# Designing a minibinder against carbon monoxide dehydrogenase

The target, a carbon monoxide dehydrogenase sequence from Alphaproteobacteria: MKIEGEFEVEAPRSEVWDRIRDPQVMGACIPGCEAVEQVDDMAYRANISVKVGPIKARFNLLVEVLEERPEHTILSRTSGEEGTRASVVTSDNVVRLCDTDSGGTRVDYAADVSVTGRLGKFGLGIFRKKADQLAAQFVENFRARLGVTA

The starting binder, 92 residues long: GDEAIRERVRRVFRRRYPREAPLIDEMVERVREAAESGDREAEEEVFEDVVEFLELLIDPDDESLRRFAREAARRAGSPLDLLEAFARRLEQ

Co-folded model of the target and the binder:
């Protein structure tokens, strides 16, 4: 399942980079994220709970930064489990930052998500719709945090 | 009774949304379990799950059906009542 999109924020690219690289900020923006634990400089664990209609899914995920160009690109891989090993999740992710003409930042993101096991047996249409809803909520949360100056 | 209503809901929804048949069956089973438990909190949770389920099923471009689902949710007395109201709308 491929998930991709783009959005703009009214903040310089360096500020956006610092926020995206902060696992606590990212966890606070992701709906259903209950915990984030930094494993090392390039990896963190996250627990995320979501509902998809009658299905309740709890993910225990490891996110590994594989390569980065500061303020420009992050390549990462997400891996983990849903339930007690009922589903296996993997994702290859990319985030790219570019300046906008107005002094803000354009964020392009893409994820190639693979799910096997219990959740992998359901149709992709509803899961894609849910993923799109969660992405839209993330964008709103992220903008709100950048739009609030200390 | 309630089992007859659940069978109708299952049939109507599967006909309209055939690719979502496993989810439809799971939703109906969750509704049955909550109703038979006698647990009010379980029924309230399942009610919210039904509301979200309908929002995910409905084509984003079908404003009439989205509006119907929202109004039905405000008036339904139980998760099964909501599913039945929606099933009747799908048959029209």
């Amino acid at each position: 399942m491929k998930i991709e999109g783009e959005f703009e924020v009214e903040a310089p690219r360096s500020e956006v980079w610092d926020r995206i690289r902060d696992p606590q900020v990212m966890g606070a923006c992701i709906p259903g994220c209950e915990a984030v634990e930094q494993v090392d400089d390039m990896a963190y664990r996250a627990n995320i709970s979501v509902k998809v209609g009658p299905i309740k899914a709890r993910f225990n995920l490891l996110v590994e930064v594989l390569e980065e160009r500061p303020e420009h690109t992050i390549l990462s891989r997400t891996s983990g489990e849903e339930g007690t090993r009922a589903s296996v999740v993997t994702s290859d992710n990319v985030v790219r930052l570019c300046d906008t003409d107005s002094g803000g930042t354009r964020v392009d993101y893409a994820a190639d998500v693979s799910v096997t096991g219990r959740l992998g047996k359901f149709g992709l249409g509803i899961f894609r719709k849910k993923a799109d809803q969660l992405a839209a909520q993330f964008v709103e949360n992220f903008r709100a945090r950048l739009g609030v100056t200390a | 009774g309630d089992e007859a209503i659940r069978e109708r809901v299952r049939r109507v929804f599967r006909r309209r949304y055939p690719r979502e048949a496993p989810l439809i069956d799971e939703m109906v089973e969750r509704v049955r379990e909550a109703a038979e438990s006698g647990d009010r909190e379980a029924e309230e949770e399942v009610f919210e799950d039904v509301v979200e389920f309908l929002e995910l099923l409905i084509d984003p471009d079908d404003e009439s059906l989205r509006r119907f689902a929202r109004e039905a949710a405000r008036r339904a007395g139980s998760p099964l009542d909501l599913l039945e109201a929606f099933a009747r709308r799908l048959e029209q």

The site has two parts. On one side, the target's Gly53 and Pro54 form a loop between strands carrying Lys51, Val52, Ile55 and Lys56. On the other, a helical surface presents Phe122 and Ile126 beside Lys129 and Lys130. The binder approaches with its second and third helices and their adjoining loops.

All structures and binding effects described here are calculated, and would need testing at the bench. Each variant is compared with the parent sequence, the best design up to that point.

## Contacts around target Pro54 and Ile126

Glu26Asp, in the binder's second helix, is predicted to be damaging. Glu26 rests against target Pro54, whereas the variant yields no reliable model of the complex. Aspartate keeps the charge but is one methylene shorter, so reach or its lower helix propensity may be responsible.

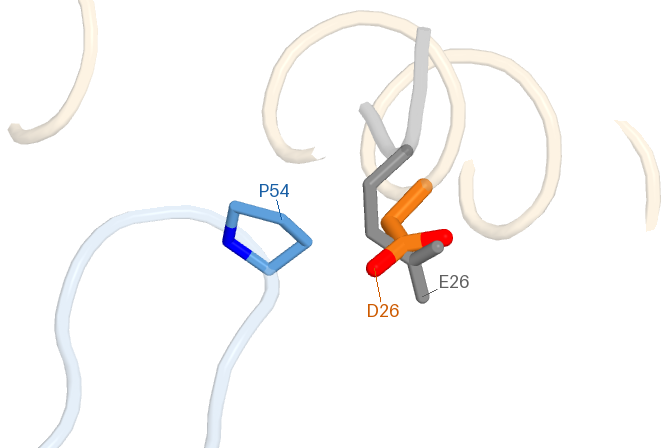
Glu26Asp beside target Pro54, with the old side chain in gray, the new one in orange and the target in blue. Dashes in these pictures mark polar contacts in a single prediction; the discussion ignores those that don't recur across predictions.

The pair Glu20Asp/Met27Ser is predicted to be tolerated, with no clear gain, and the parent stays. Loop residue Asp20 still meets target Ile126, and Ser27 in the second helix still meets target Pro54. Nearby contacts rearrange, with binder Glu52 gaining a hydrogen bond to the backbone of target Gly53 and binder Leu57 leaving target Ile126.

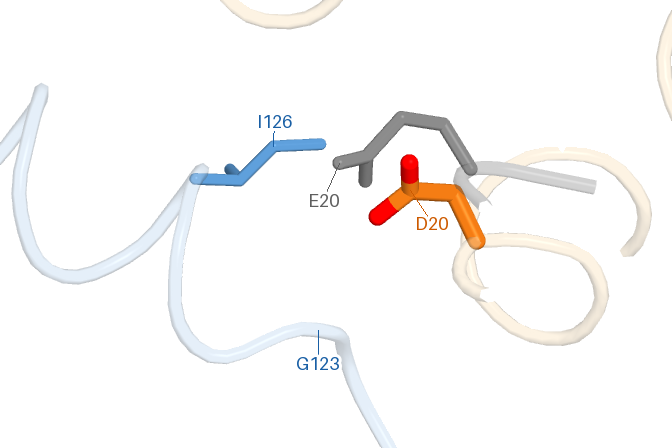
Glu20Asp with target Gly123 and Ile126.

Leu56Gln/Leu57Val, in the third helix, is predicted to be severely damaging. In the parent, both leucines lie against target Ile126. Leu56 also contacts target Val52 and Lys129, making a backbone hydrogen bond to the latter. The variant has no dependable placement. A polar amide suits this greasy patch poorly and valine is a weaker helix former, so either could contribute.

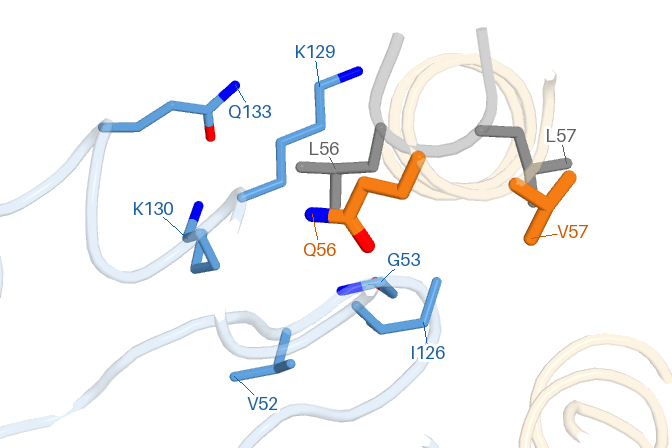
Leu56Gln/Leu57Val with target Val52, Gly53, Ile126, Lys129, Lys130 and Gln133.

## The edge facing the target's strands

Asp49Ala is predicted to be advantageous and enters the parent sequence. It removes a salt bridge from the third helix to target Lys51, leaving a methyl group that only grazes target Gly53 and Pro54. Binder Glu52 gains the hydrogen bond to target Gly53, while binder Phe53 and Leu57 lose some packing. Exposed salt bridges often contribute little, and a small, helix-favoring residue may let the target loop settle more comfortably.

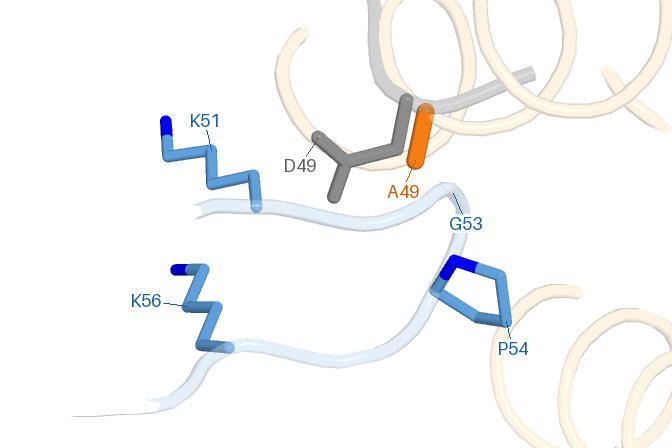
Asp49Ala with target Lys51, Gly53, Pro54 and Lys56.

One turn earlier, Glu45Arg is predicted to be strongly damaging. Glu45 forms a salt bridge with target Lys56, and with arginine the complex cannot be modelled convincingly. Charge reversal probably turns attraction into repulsion along this lysine-bearing edge.

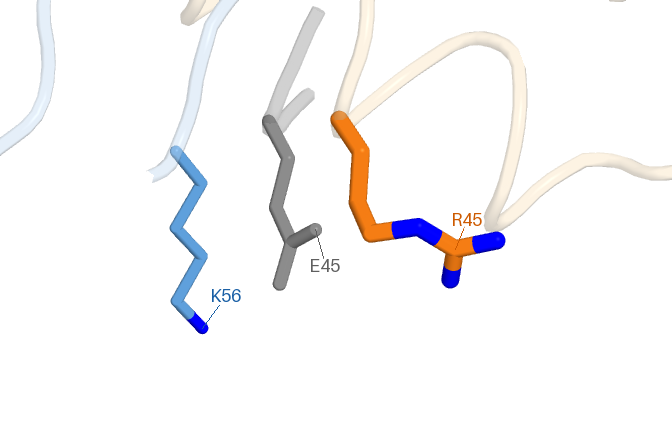
Glu45Arg with target Lys56.

## The binder's loops and neighboring helix positions

For Glu20Gln, the prediction is a tolerated change with no real benefit, so the parent is kept. Glutamine lies against target Ile126 as glutamate does. Elsewhere, binder Glu52 gains contact with target Val52, and binder Arg30 loses a hydrogen bond to the target Pro54 backbone. The charge at position 20 appears dispensable.

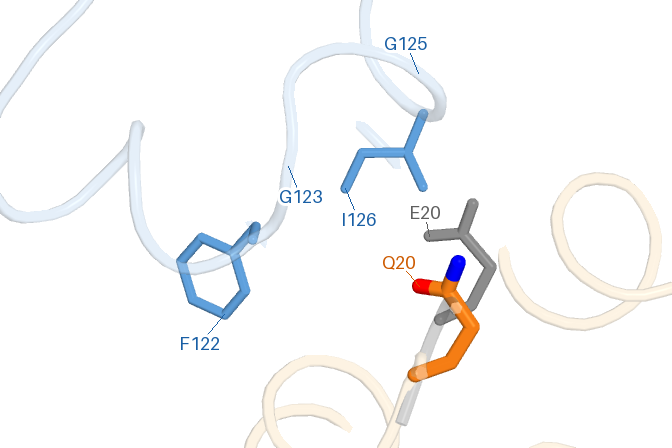
Glu20Gln with target Phe122, Gly123, Gly125 and Ile126.

Glu20Leu/Leu57Lys is predicted to be highly damaging. Glu20 contacts target Ile126, and Leu57 now only brushes target Ile126 and Lys129; the variant finds no settled arrangement. Lys57 would bring positive charge toward the target's lysines, a plausible penalty, but its effect cannot be separated from that of Leu20.

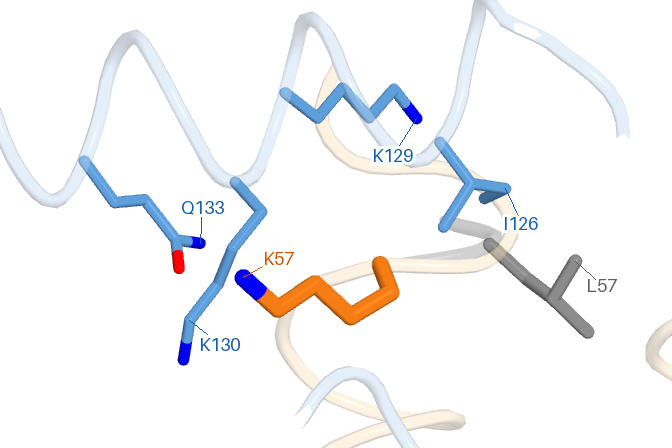
Leu57Lys, overlaid on the earlier design's pose, with target Ile126, Lys129, Lys130 and Gln133.

Combining Met27Gln/Ala49Asp is predicted to be damaging. Gln27 keeps methionine's contact with target Pro54, and Asp49 restores the salt bridge to target Lys51. Binder Phe53 gains contact with target Ile126, but binder Glu52 loses its hydrogen bond to target Gly53. This agrees with the earlier preference for Ala49, although glutamine may share the blame.

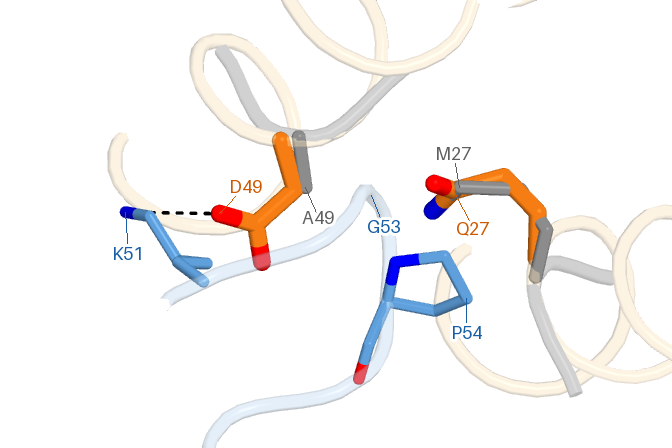
Met27Gln/Ala49Asp with target Lys51, Gly53 and Pro54.

A damaging effect is also predicted for Phe53Ile in the third helix. Phenylalanine rests on target Pro54, while isoleucine additionally touches target Val52 and Gly53. However, binder Glu26 loses target Pro54 and binder Leu56 loses target Val52. An aromatic face suits a proline ring, and the branched replacement may disturb its neighbors despite its own wider contacts.

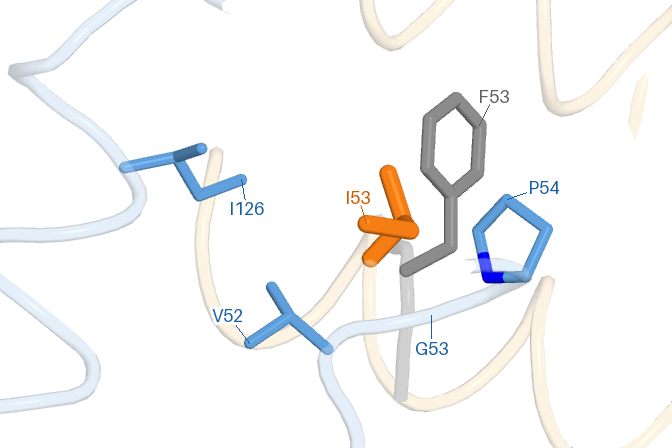
Phe53Ile with target Val52, Gly53, Pro54 and Ile126.

Val46Ala/Pro60Asp is predicted to be advantageous, and both substitutions are carried forward. Position 46, in the third helix, has no lasting target contact with either residue. In the following loop, Pro60 only skims target Lys129, whereas Asp60 forms a salt bridge with it. Binder Arg30 also comes to rest on target Pro54. The new charge pair is an attractive explanation, but alanine could help by stabilizing the helix, and neither substitution is tested alone.

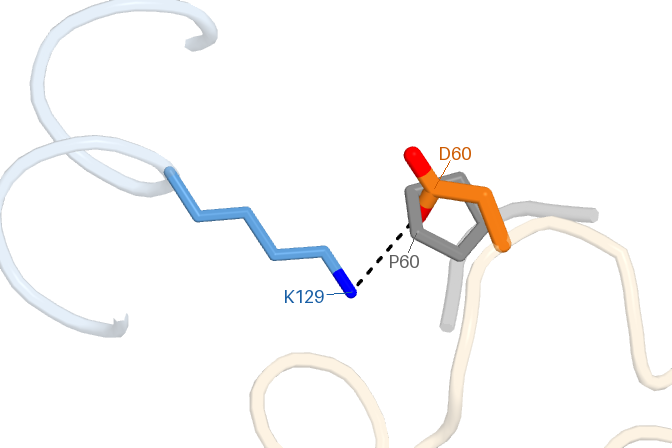
Pro60Asp with target Lys129.

On this new parent, Met27Gln alone is predicted to be damaging. Both residues contact target Pro54, so the contacts do not explain the loss. Because serine is tolerated here alongside Asp20, a simple requirement for a large hydrophobic residue does not explain it either.

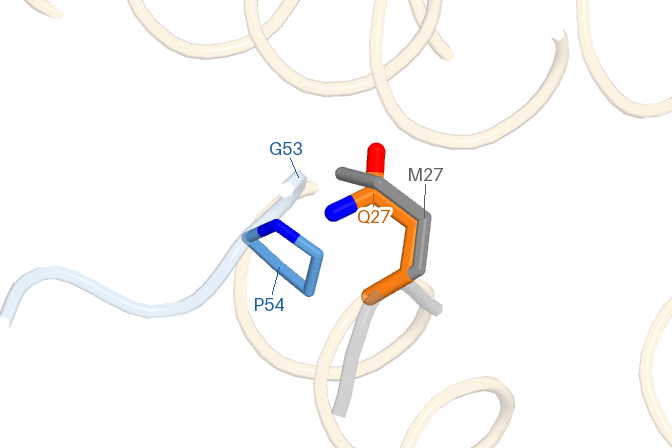
Met27Gln with target Gly53 and Pro54.

Glu20Pro is predicted to be severely damaging. The parent contacts target Ile126 through this position, but the variant gives no trustworthy complex. Aspartate and glutamine both fit here, which suggests a backbone problem: proline restricts the loop's conformation and lacks an amide hydrogen.

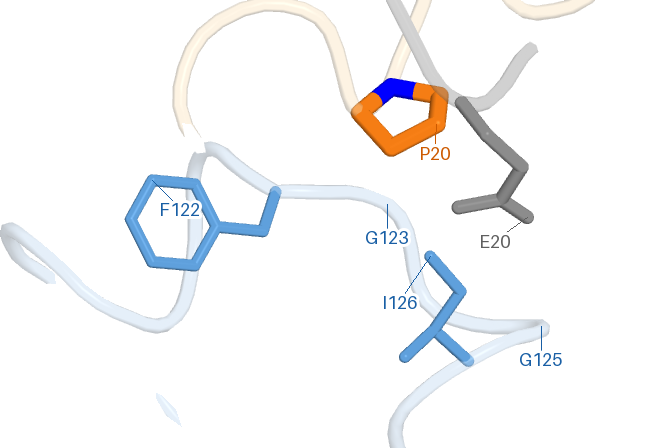
Glu20Pro with target Phe122, Gly123, Gly125 and Ile126.

## The third helix across the site

Glu52Tyr/Glu55Gln carries a strongly damaging prediction. Glu52 links both halves of the site, lying against target Gly53, hydrogen bonding to its backbone and forming a salt bridge with target Lys130. Glu55 makes a backbone hydrogen bond to target Lys129. The variant's position on the target is unresolved. Losing negative charge near lysines and adding a bulky ring are both possible causes.

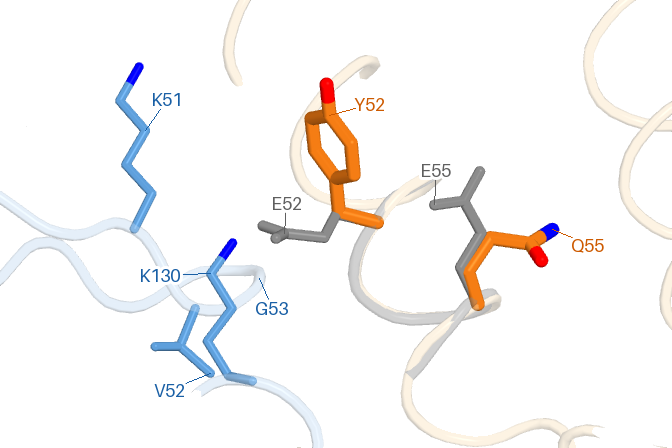
Glu52Tyr/Glu55Gln, overlaid on the earlier design's pose, with target Lys51, Val52, Gly53 and Lys130.

Leu57Phe is predicted to be very damaging. Leucine makes only glancing contact with target Ile126, yet no credible complex emerges with phenylalanine. So light a contact does not account for the loss; leucine's shape may matter for the binder's own packing.

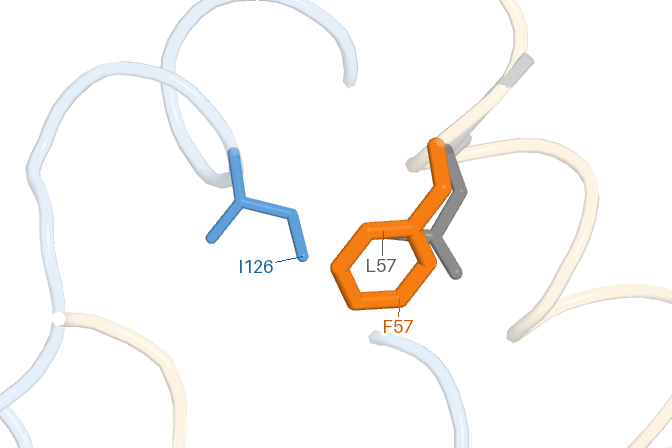
Leu57Phe with target Ile126.

Although chemically conservative, Leu56Met is predicted to be severely damaging. Methionine retains the contacts with target Val52 and Ile126 and the backbone hydrogen bond to target Lys129. Only the contact between binder Glu20 and target Ile126 disappears, which hardly explains an effect this large. Leucine's branched shape may fit better than a flexible, unbranched chain.

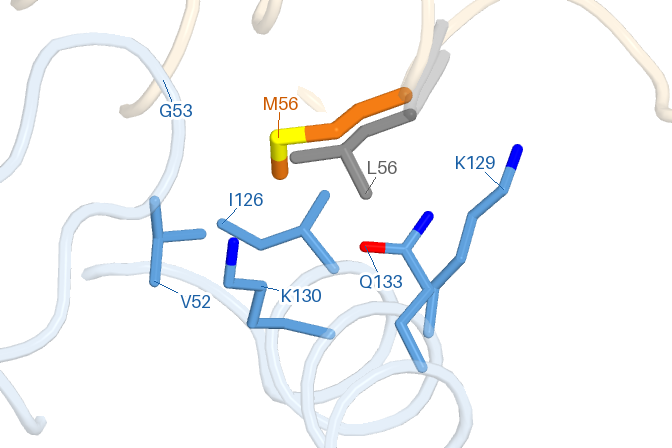
Leu56Met with target Val52, Gly53, Ile126, Lys129, Lys130 and Gln133.

## The second helix and the loop beside target Lys129

Leu23Phe is predicted to be advantageous and joins the parent sequence. Leucine contacts target Pro54, Ile55, Phe122 and Ile126, and phenylalanine keeps all but Phe122. Binder Glu55 also loses its backbone hydrogen bond to target Lys129. The gain therefore does not come from additional partners, and the larger ring may simply fill this hydrophobic space better.

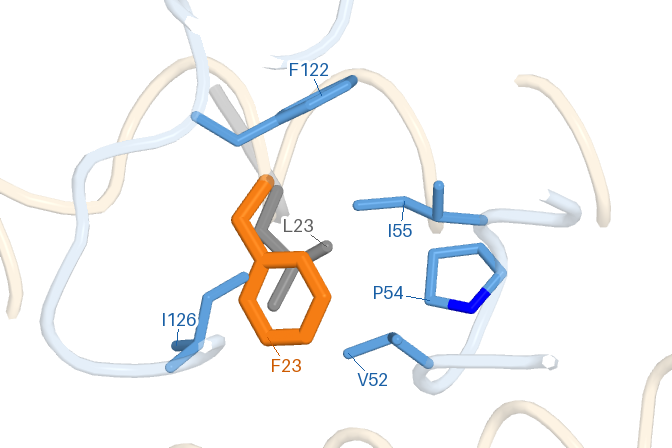
Leu23Phe with target Val52, Pro54, Ile55, Phe122 and Ile126.

Glu26Ala/Met27Gln is predicted to be highly damaging. Both positions still touch target Pro54, but alanine lacks glutamate's contact with target Phe122. Binder Glu45 loses a salt bridge to target Lys51, and binder Arg30 approaches the like-charged target Lys56. Met27Gln alone has a milder predicted cost on an earlier parent, suggesting that shortening residue 26 adds to the harm.

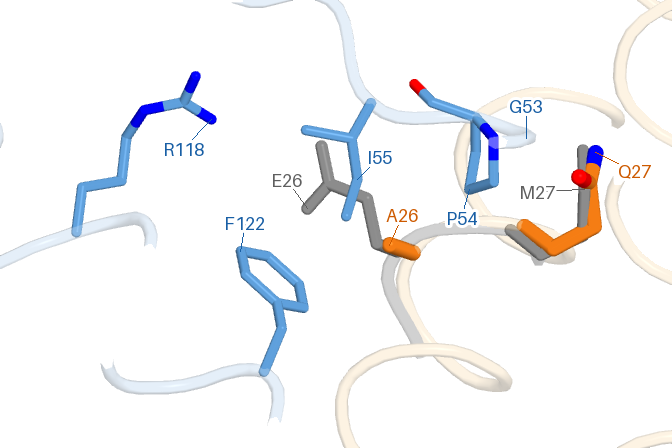
Glu26Ala/Met27Gln with target Gly53, Pro54, Ile55, Arg118 and Phe122.

Asp59Pro is predicted to be tolerated, but offers no clear gain and is not kept. Either residue makes only faint contact with target Lys129, and binder Glu55 regains its backbone hydrogen bond to that lysine. This loop position seems to need neither a charge nor a flexible backbone.

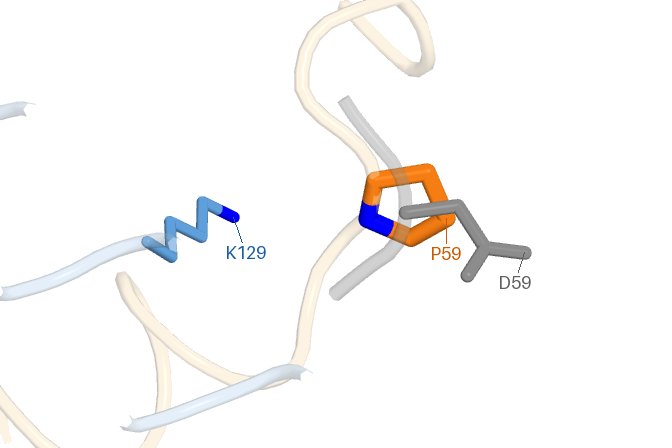
Asp59Pro with target Lys129.

## The resulting design

The best design carries Leu23Phe/Val46Ala/Asp49Ala/Pro60Asp. Its interface is modelled with confidence, and it is predicted to be a far better binder than the starting sequence.

Its sequence is: GDEAIRERVRRVFRRRYPREAPFIDEMVERVREAAESGDREAEEEAFEAVVEFLELLIDDDDESLRRFAREAARRAGSPLDLLEAFARRLEQ

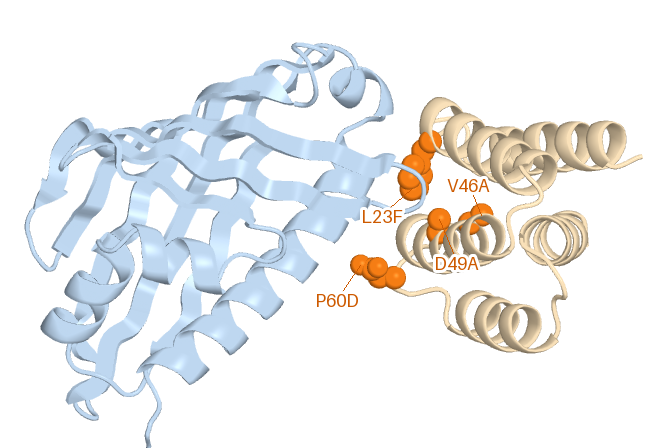
The final complex, with the target in pale blue, the binder in pale orange and side chains that differ from the start as orange spheres.

## What this target favors

The predictions favor a closely fitted hydrophobic center. On the binder, this means Phe23 against target Pro54, Ile55 and Ile126, Phe53 against target Pro54, and Leu56 against target Val52 and Lys129. Binder Glu26 and Met27 are favored beside target Pro54, and Leu57 is worth keeping despite its slight contact.

Around this center, the models favor acidic residues facing lysines: binder Glu45 toward target Lys51 and Lys56, Glu52 toward target Lys130, and Asp60 toward target Lys129. The evidence for the last two comes from paired substitutions. Binder position 49 is the exception, where alanine is preferred to a salt-bridging aspartate.

Binder positions 20 and 59 allow some variation. The predictions argue against proline at 20, a shorter side chain at 26, glutamine at 27 and positive charge at 45. They also discourage treating hydrophobic residues as interchangeable at 53, 56 and 57, where every replacement tried is predicted to be damaging.